# Review of a minibinder series against pyridoxamine 5'-phosphate oxidase

The target was bacterial pyridoxamine 5'-phosphate oxidase.

Target sequence: MNTRQQQNTLCTDQLRDFFKSHHDKLLCTANKNGEPSIALMGTPRLNSAGNIELELSDNPSVSLNNIQENKAVVFLVYEPAGRARDYKGVRIYAEAIEILTEGEKLEHIRELLRIKFGDEQADGLVATVTFRITKLRPIVDRGQLWNEPPFADA

Starting binder: MTKAEKEAKVAKAAKTFNAKLAAAGVTDDQKTQLKKAAKALLKYFVDESSSALKAAASILQSVQKGATDNPKEVKEIIAYLIDLYFGDL

The predicted pose of the binder on its target:
Amino acid sequence: MNTRQQQNTLCTDQLRDFFKSHHDKLLCTANKNGEPSIALMGTPRLNSAGNIELELSDNPSVSLNNIQENKAVVFLVYEPAGRARDYKGVRIYAEAIEILTEGEKLEHIRELLRIKFGDEQADGLVATVTFRITKLRPIVDRGQLWNEPPFADA
Amino acid sequence: MTKAEKEAKVAKAAKTFNAKLAAAGVTDDQKTQLKKAAKALLKYFVDESSSALKAAASILQSVQKGATDNPKEVKEIIAYLIDLYFGDL
Repeated sequence: MNTRQQQNTLCTDQLRDFFKSHHDKLLCTANKNGEPSIALMGTPRLNSAGNIELELSDNPSVSLNNIQENKAVVFLVYEPAGRARDYKGVRIYAEAIEILTEGEKLEHIRELLRIKFGDEQADGLVATVTFRITKLRPIVDRGQLWNEPPFADA
Repeated sequence: MTKAEKEAKVAKAAKTFNAKLAAAGVTDDQKTQLKKAAKALLKYFVDESSSALKAAASILQSVQKGATDNPKEVKEIIAYLIDLYFGDL
């Protein structure tokens, strides 16, 4: 059974639209001791199953090292506003379910990077990671239900 | 997503790409090849076929290498297509 084709019910069309319209995401990871890290990510994407796919590069990748020790992560996707309480956005809790550091998929992605950016960027690619979304929380908690997209105005 | 929903998103993305391609400064032969590459990349979204991804990379490499008269225009539309794969589906 191909587990990457199971539909993730938290990945609604509203989440896909919000995710797509906000290119930069923050990725929060932690090592096995709970020491946190934050990185800005420009390449995460939702696949057709509703999982997040992300390419990671070396020098060195604190995020990859953390994910290998502790598969729980959070992505933050947001629309900034003049005041923090007015931000729209979502905290996407996720779990790494596949880490590919070799193989045909990684090498084909490397070639797309080579075509666009050249050898340095392509040679720096060390992994592609697939994350299953496990929980959604609004970026600004006002008592809303979790697991629903809190980004639409009434 | 159902197969029908995946195909609808692919069709919309293909329509958007074809419009951008029509405005690009590329030859008709280049347009034909770039449409084939786009079809392969978008097919990968539907069924994750590694052969579709390989085919797309091969076509894009060939078009870029052969673009002696308009390399900037070809590079820009190829970059757009790769960004579509990495960010816009």

All verdicts on binding were computed from predicted structures, and nothing was measured.

## S50→H and F86→S

The first candidate combined S50→H with F86→S and was predicted to weaken binding severely. In the starting binder, S50 on helix 3 hydrogen-bonded to target E104, while F86 on helix 4 nestled among target E55, I109, L112 and L113. The candidate could not be placed reliably on the target, so its contacts were unknown. Removing a large ring from a mostly hydrophobic patch was a plausible cause, although the two mutations were not separated. The starting binder remained the working design.

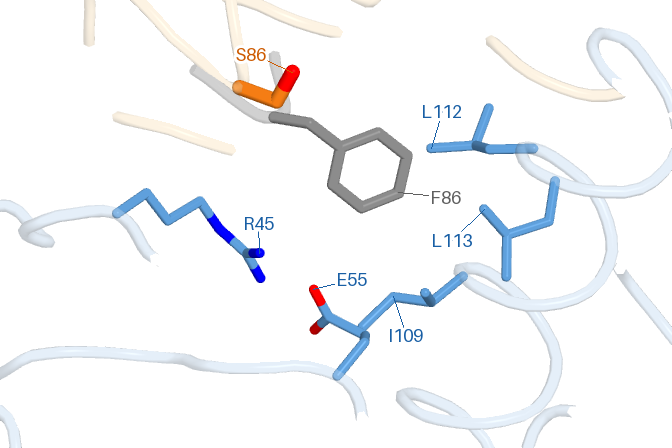
F86→S, with the candidate laid onto the earlier pose, showing the old side chain in gray, the new one in orange and target R45, E55, I109, L112 and L113 in blue. Here and below, any dashes link polar atoms that lie close in one sampled model; the text goes by what most predictions agree on, which may be fewer bonds.

## L60→P

With L60→P in binder helix 3, the modelled interface deteriorated. Leucine had rested against target I115, which proline only grazed. The binder shifted, and its K6 and F45 lost a packing contact and a backbone hydrogen bond, respectively, with target S48. Proline lacks the amide hydrogen that a helix relies on, so a distortion of helix 3 may have spread across the interface. The mutation was dropped.

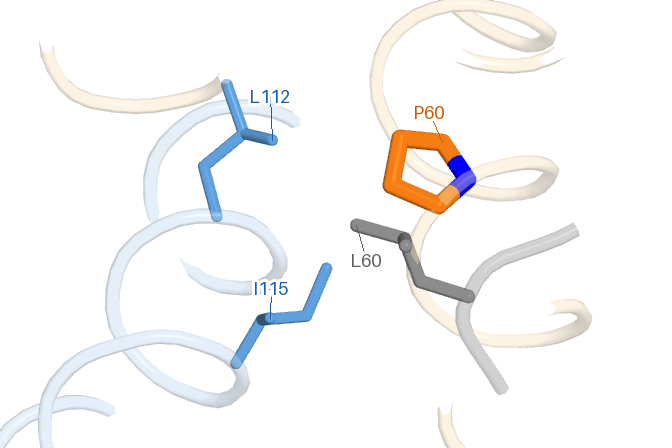
L60→P beside target L112 and I115.

## Q61→Y and F86→E

A candidate carrying Q61→Y and F86→E was less likely to bind, by the model, and was set aside. At binder position 61 in helix 3, both side chains made only marginal contact with target I115. E86 formed a salt bridge with target K116 but gave up the phenylalanine's packing. Binder A79 and I82 also lost their packing against target K116 and L112, respectively, and binder S50 lost its hydrogen bond. A charge pair seemed a poor substitute for hydrophobic burial, though Y61 could have contributed.

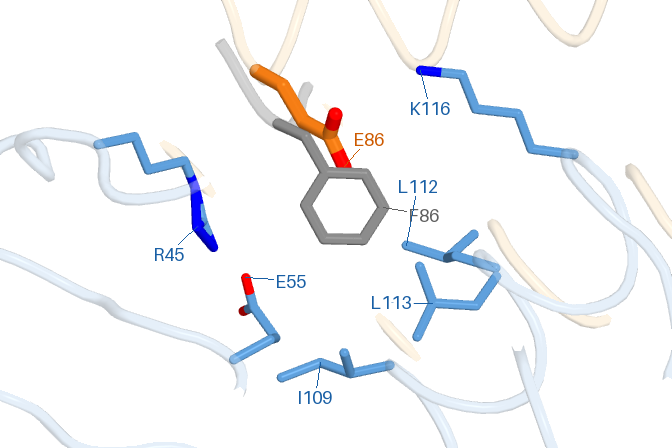
F86→E among target R45, E55, I109, L112, L113 and K116.

## A57→V

The mutation A57→V, in binder helix 3, was predicted to strengthen binding. Alanine had scarcely reached target E111, L112 and I115, whereas valine packed against target H108, E111 and L112. Its extra methyl groups probably filled space along the target helix. Elsewhere, binder Q64 gained a hydrogen bond to the backbone of target I115, while binder S50 and L60 lost their contacts with target E104 and I115. V57 entered the working design.

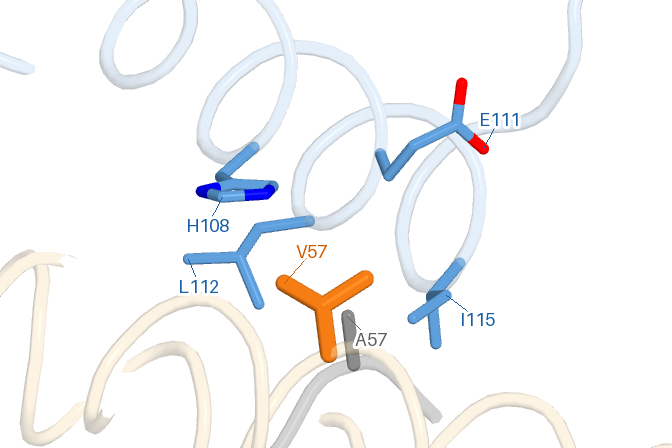
A57→V facing target H108, E111, L112 and I115.

## F45→W and V57→A

Pairing F45→W with the reversion V57→A left predicted binding about the same. On binder helix 2, W45 kept the packing and backbone hydrogen bond with target S48 and added packing against target N47. A57 again made only glancing contacts, while binder K9 gained a salt bridge to target D13 and binder S50 recovered its bond to target E104. These gains may have offset the loss of valine, but tryptophan was not tried alone. The working design kept F45 and V57.

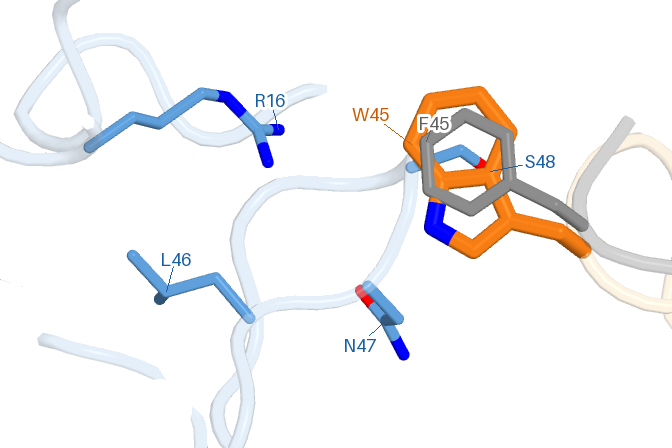
F45→W near target R16, L46, N47 and S48.

## E48→W

E48→W, in the loop between binder helices 2 and 3, was expected to hurt badly. Glutamate had sat close to the like charge of target E53, and tryptophan removed that pairing and leaned on target N47. Both changes looked favorable, so the contacts did not explain the result. The loop may have been unable to accommodate a bulky, nonpolar ring. E48 stayed.

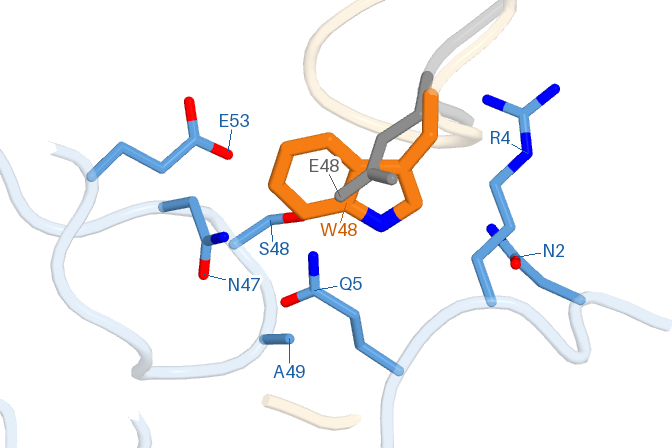
E48→W with nearby target residues, including R4, N47, S48 and E53.

## I82→Q

The modelled interface deteriorated sharply with I82→Q in binder helix 4. Isoleucine had lain against target L112, I115 and K116. Glutamine still packed against the last two and hydrogen-bonded to the target backbone at L112 and K116, but the binder adopted a different pose. This suggested that a branched hydrophobic side chain here helped seat the binder in a way that polar bonds could not. I82 was retained.

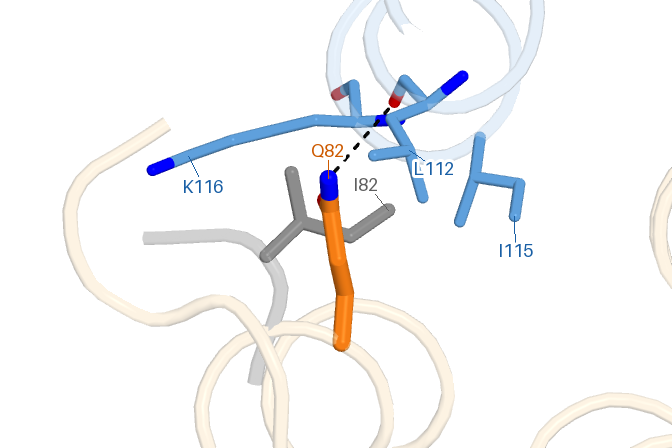
I82→Q against target L112, I115 and K116.

## V46→I

V46→I made no appreciable difference to predicted binding. Both residues, on binder helix 2, only brushed target S48, so the added carbon apparently had little to engage. A backbone hydrogen bond appeared elsewhere, between binder D88 and target K20, without an overall benefit. The mutation was not carried forward.

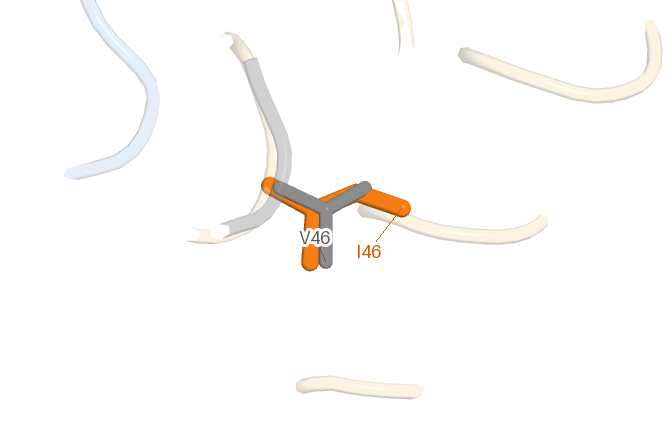
V46→I, with no target residue close enough to be drawn.

## A79→D

By the model, A79→D in helix 4 made the binder more likely to bind. Aspartate packed against target K116 as alanine had, and binder K75 gained a hydrogen bond to the backbone of that lysine. A negative charge beside target K116 may have been favorable, although D79 showed no salt bridge. The working design now held V57 and D79.

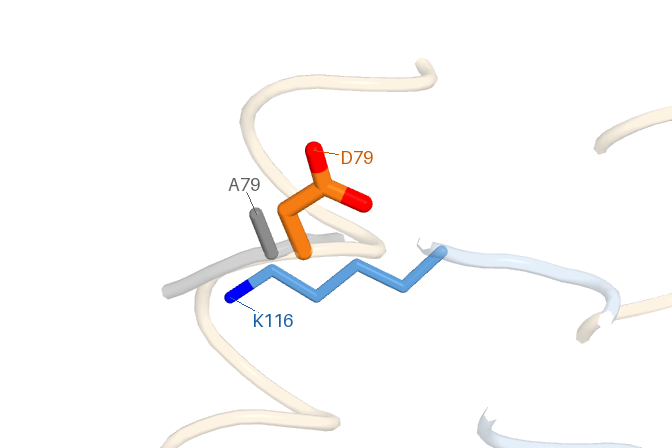
A79→D next to target K116.

## L53→E and D79→Q

Together, L53→E and D79→Q were predicted to weaken binding greatly. On binder helix 3, E53 still lay against target H108, while Q79 kept the packing with target K116 and bonded to its backbone. However, binder M1, Q64 and K75 lost their hydrogen bonds to the target backbone at S48, I115 and K116, respectively. Placing a charge at a packing position could have been costly, as could removing the acid beside target K116. The candidate did not distinguish these explanations, and neither mutation was kept.

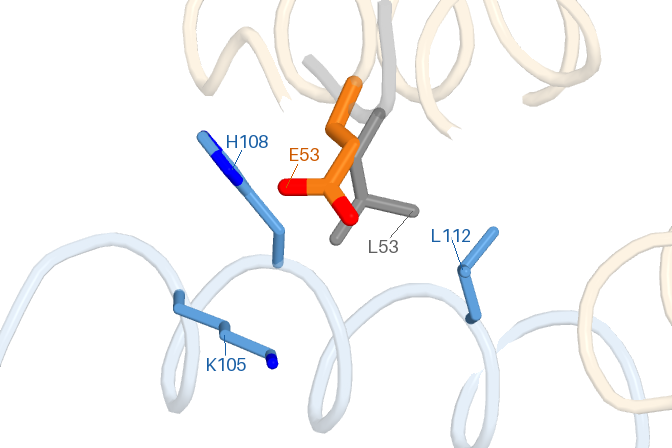
L53→E near target K105, H108 and L112.

## L89→N

At the binder's C terminus, L89→N was expected neither to help nor to hurt. Leucine had only skimmed target K20, and asparagine found no lasting contact. The last side chain appeared to contribute little, whether hydrophobic or polar, and the working design was unchanged.

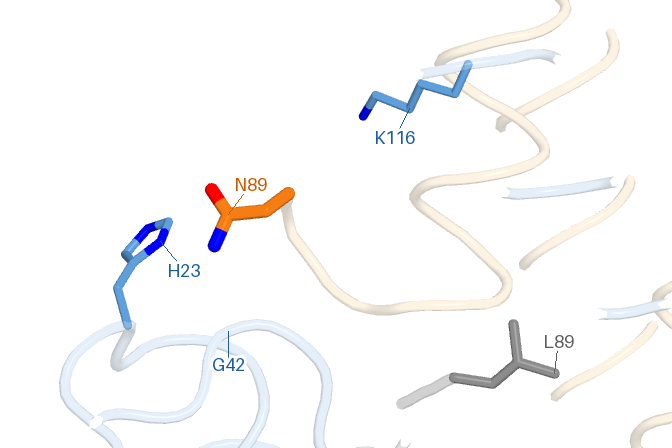
L89→N, with the old binder laid onto the new pose and target H23, G42 and K116 drawn.

## D88→H

The candidate with D88→H, in the binder's terminal loop, was about as likely to bind as the working design, by the model. Aspartate's salt bridge with target R16 gave way to faint contacts with target K20 and H23, and binder Q64 lost its bond to the backbone of target I115. The salt bridge therefore seemed dispensable. Histidine was not adopted.

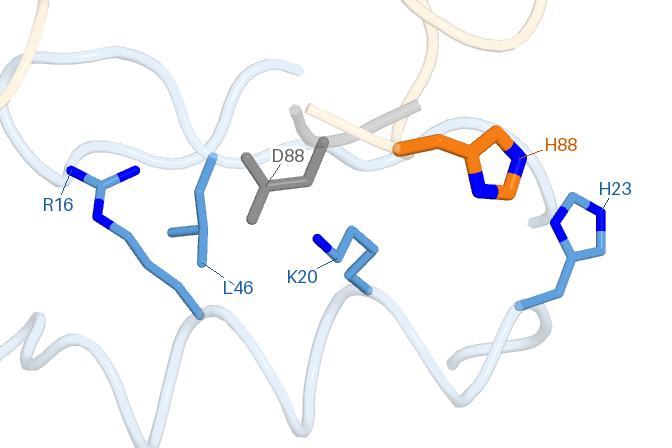
D88→H among target R16, K20, H23 and L46.

## Y85→L

Y85→L, on binder helix 4, was expected to hurt. Tyrosine had hydrogen-bonded to target R45 and packed against target R45, I109 and L112, whereas leucine held no stable contact. The binder shifted, bringing its Y44 and S50 into contact with target H108, while its M1 and K6 lost contacts around target R16 and S48. Leucine presumably lacked the reach and the hydroxyl needed to span this partly polar site. Y85 stayed in place.

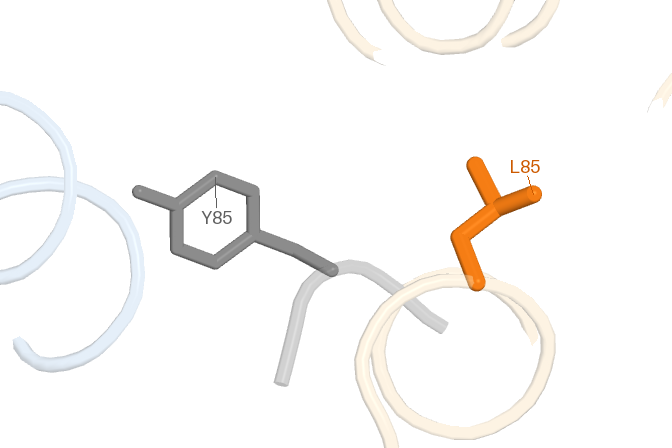
Y85→L, with the old binder laid onto the new pose and no target residue near enough to be drawn.

## D88→G

The modelled interface improved with D88→G. The salt bridge to target R16 disappeared, and the glycine backbone hydrogen-bonded to target K20. Since histidine had also removed the acid without a gain, loss of charge alone was an unlikely explanation. Glycine's small size and flexibility may have let the binder's tail settle against the target. G88 joined V57 and D79 in the working design.

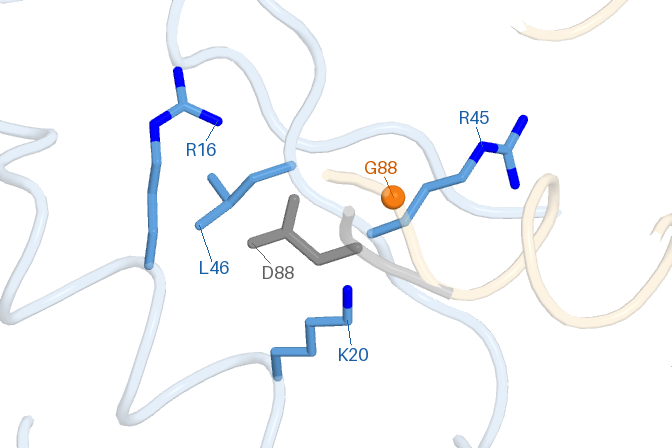
D88→G near target R16, K20, R45 and L46.

## E5→Y and A56→F

The combination of E5→Y and A56→F was predicted to strengthen binding. Neither original residue had engaged the target consistently. On binder helix 1, Y5 now lay across target D13, R16 and D17 and hydrogen-bonded to D17, while F56 on helix 3 reached target L112. Binder K9 gained a salt bridge to target D17, and binder E48 gained contacts with target N47 and S48, although binder M1, K6 and F45 no longer packed against S48.

Tyrosine plausibly suited the acidic patch better than glutamate, and phenylalanine may have extended the hydrophobic contact. Their individual contributions were unresolved, and both were carried forward.

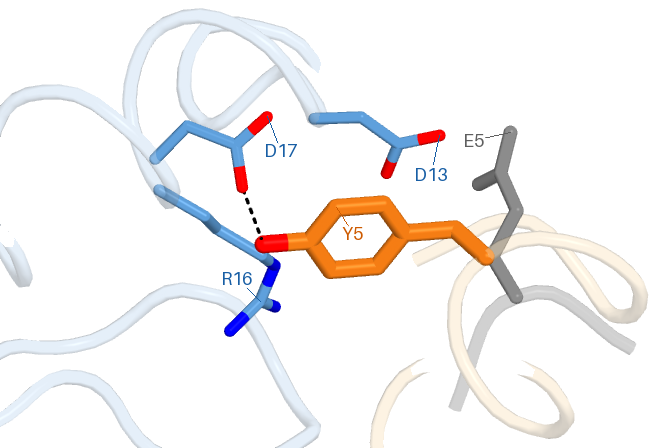
E5→Y, with the old binder laid onto the new pose, beside target D13, R16 and D17.

## E48→D

Shortening the binder's loop residue by E48→D left predicted binding essentially unchanged. Glutamate had packed against target N47 and hydrogen-bonded to target S48, including its backbone. Aspartate lost these contacts and remained near the like charge of target E53. Set beside the tryptophan result, this suggested that modest size or acidic character mattered more here than those particular bonds. The working design kept E48.

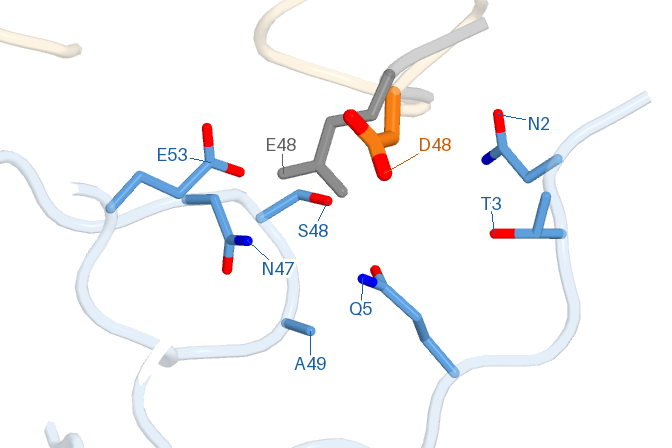
E48→D with nearby target residues, including N47, S48, A49 and E53.

## The final design

The best design in the series carried E5→Y, A56→F, A57→V, A79→D and D88→G. By the model, it was far more likely to bind than the starting binder, and its interface was predicted with confidence.

Final sequence: MTKAYKEAKVAKAAKTFNAKLAAAGVTDDQKTQLKKAAKALLKYFVDESSSALKAFVSILQSVQKGATDNPKEVKEIIDYLIDLYFGGL

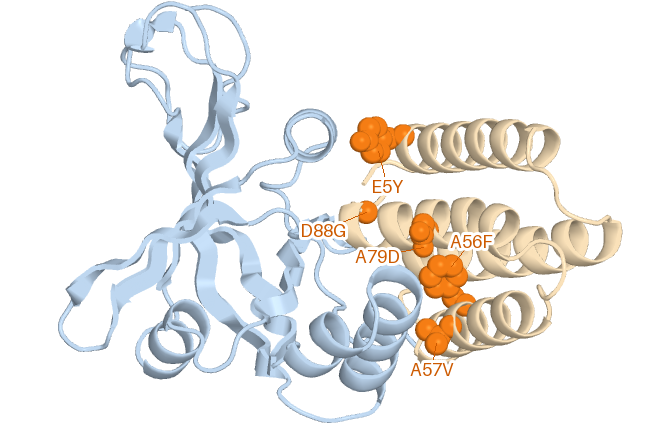
The whole final complex, with the target in pale blue, the binder in pale orange and the side chains that differ from the start as orange spheres.

## What the predictions favored

The predictions favored hydrophobic coverage of the target helix running through H108, I109, L112, L113 and I115. Binder helix 4 supplied a branched aliphatic residue at I82, a ring at F86, and a tyrosine at Y85 that also bonded to target R45. Binder helix 3 added L53, F56 and V57, with valine preferred to alanine at position 57. Single mutations supported the choices at 57, 82 and 85, while the evidence for 53, 56 and 86 came from paired changes.

Around that core, the favored binder placed acids at 79 and 83 beside target K116, with D83 forming the salt bridge and K75 bonding to the target backbone. Binder Y5 and K9 met the acidic patch around target D17, and glycine at 88 offered its backbone to target K20. Either acid served at binder position 48, and the substitutions tried at 46 and 89 made little difference.

The predictions argued against proline at binder position 60, tryptophan at 48, glutamine at 82 and leucine at 85. Less directly, they disfavored small polar or charged residues at 86, and an acid at 53 combined with loss of the acid at 79. New hydrogen bonds and salt bridges did not rescue candidates that gave up helix 4's hydrophobic packing.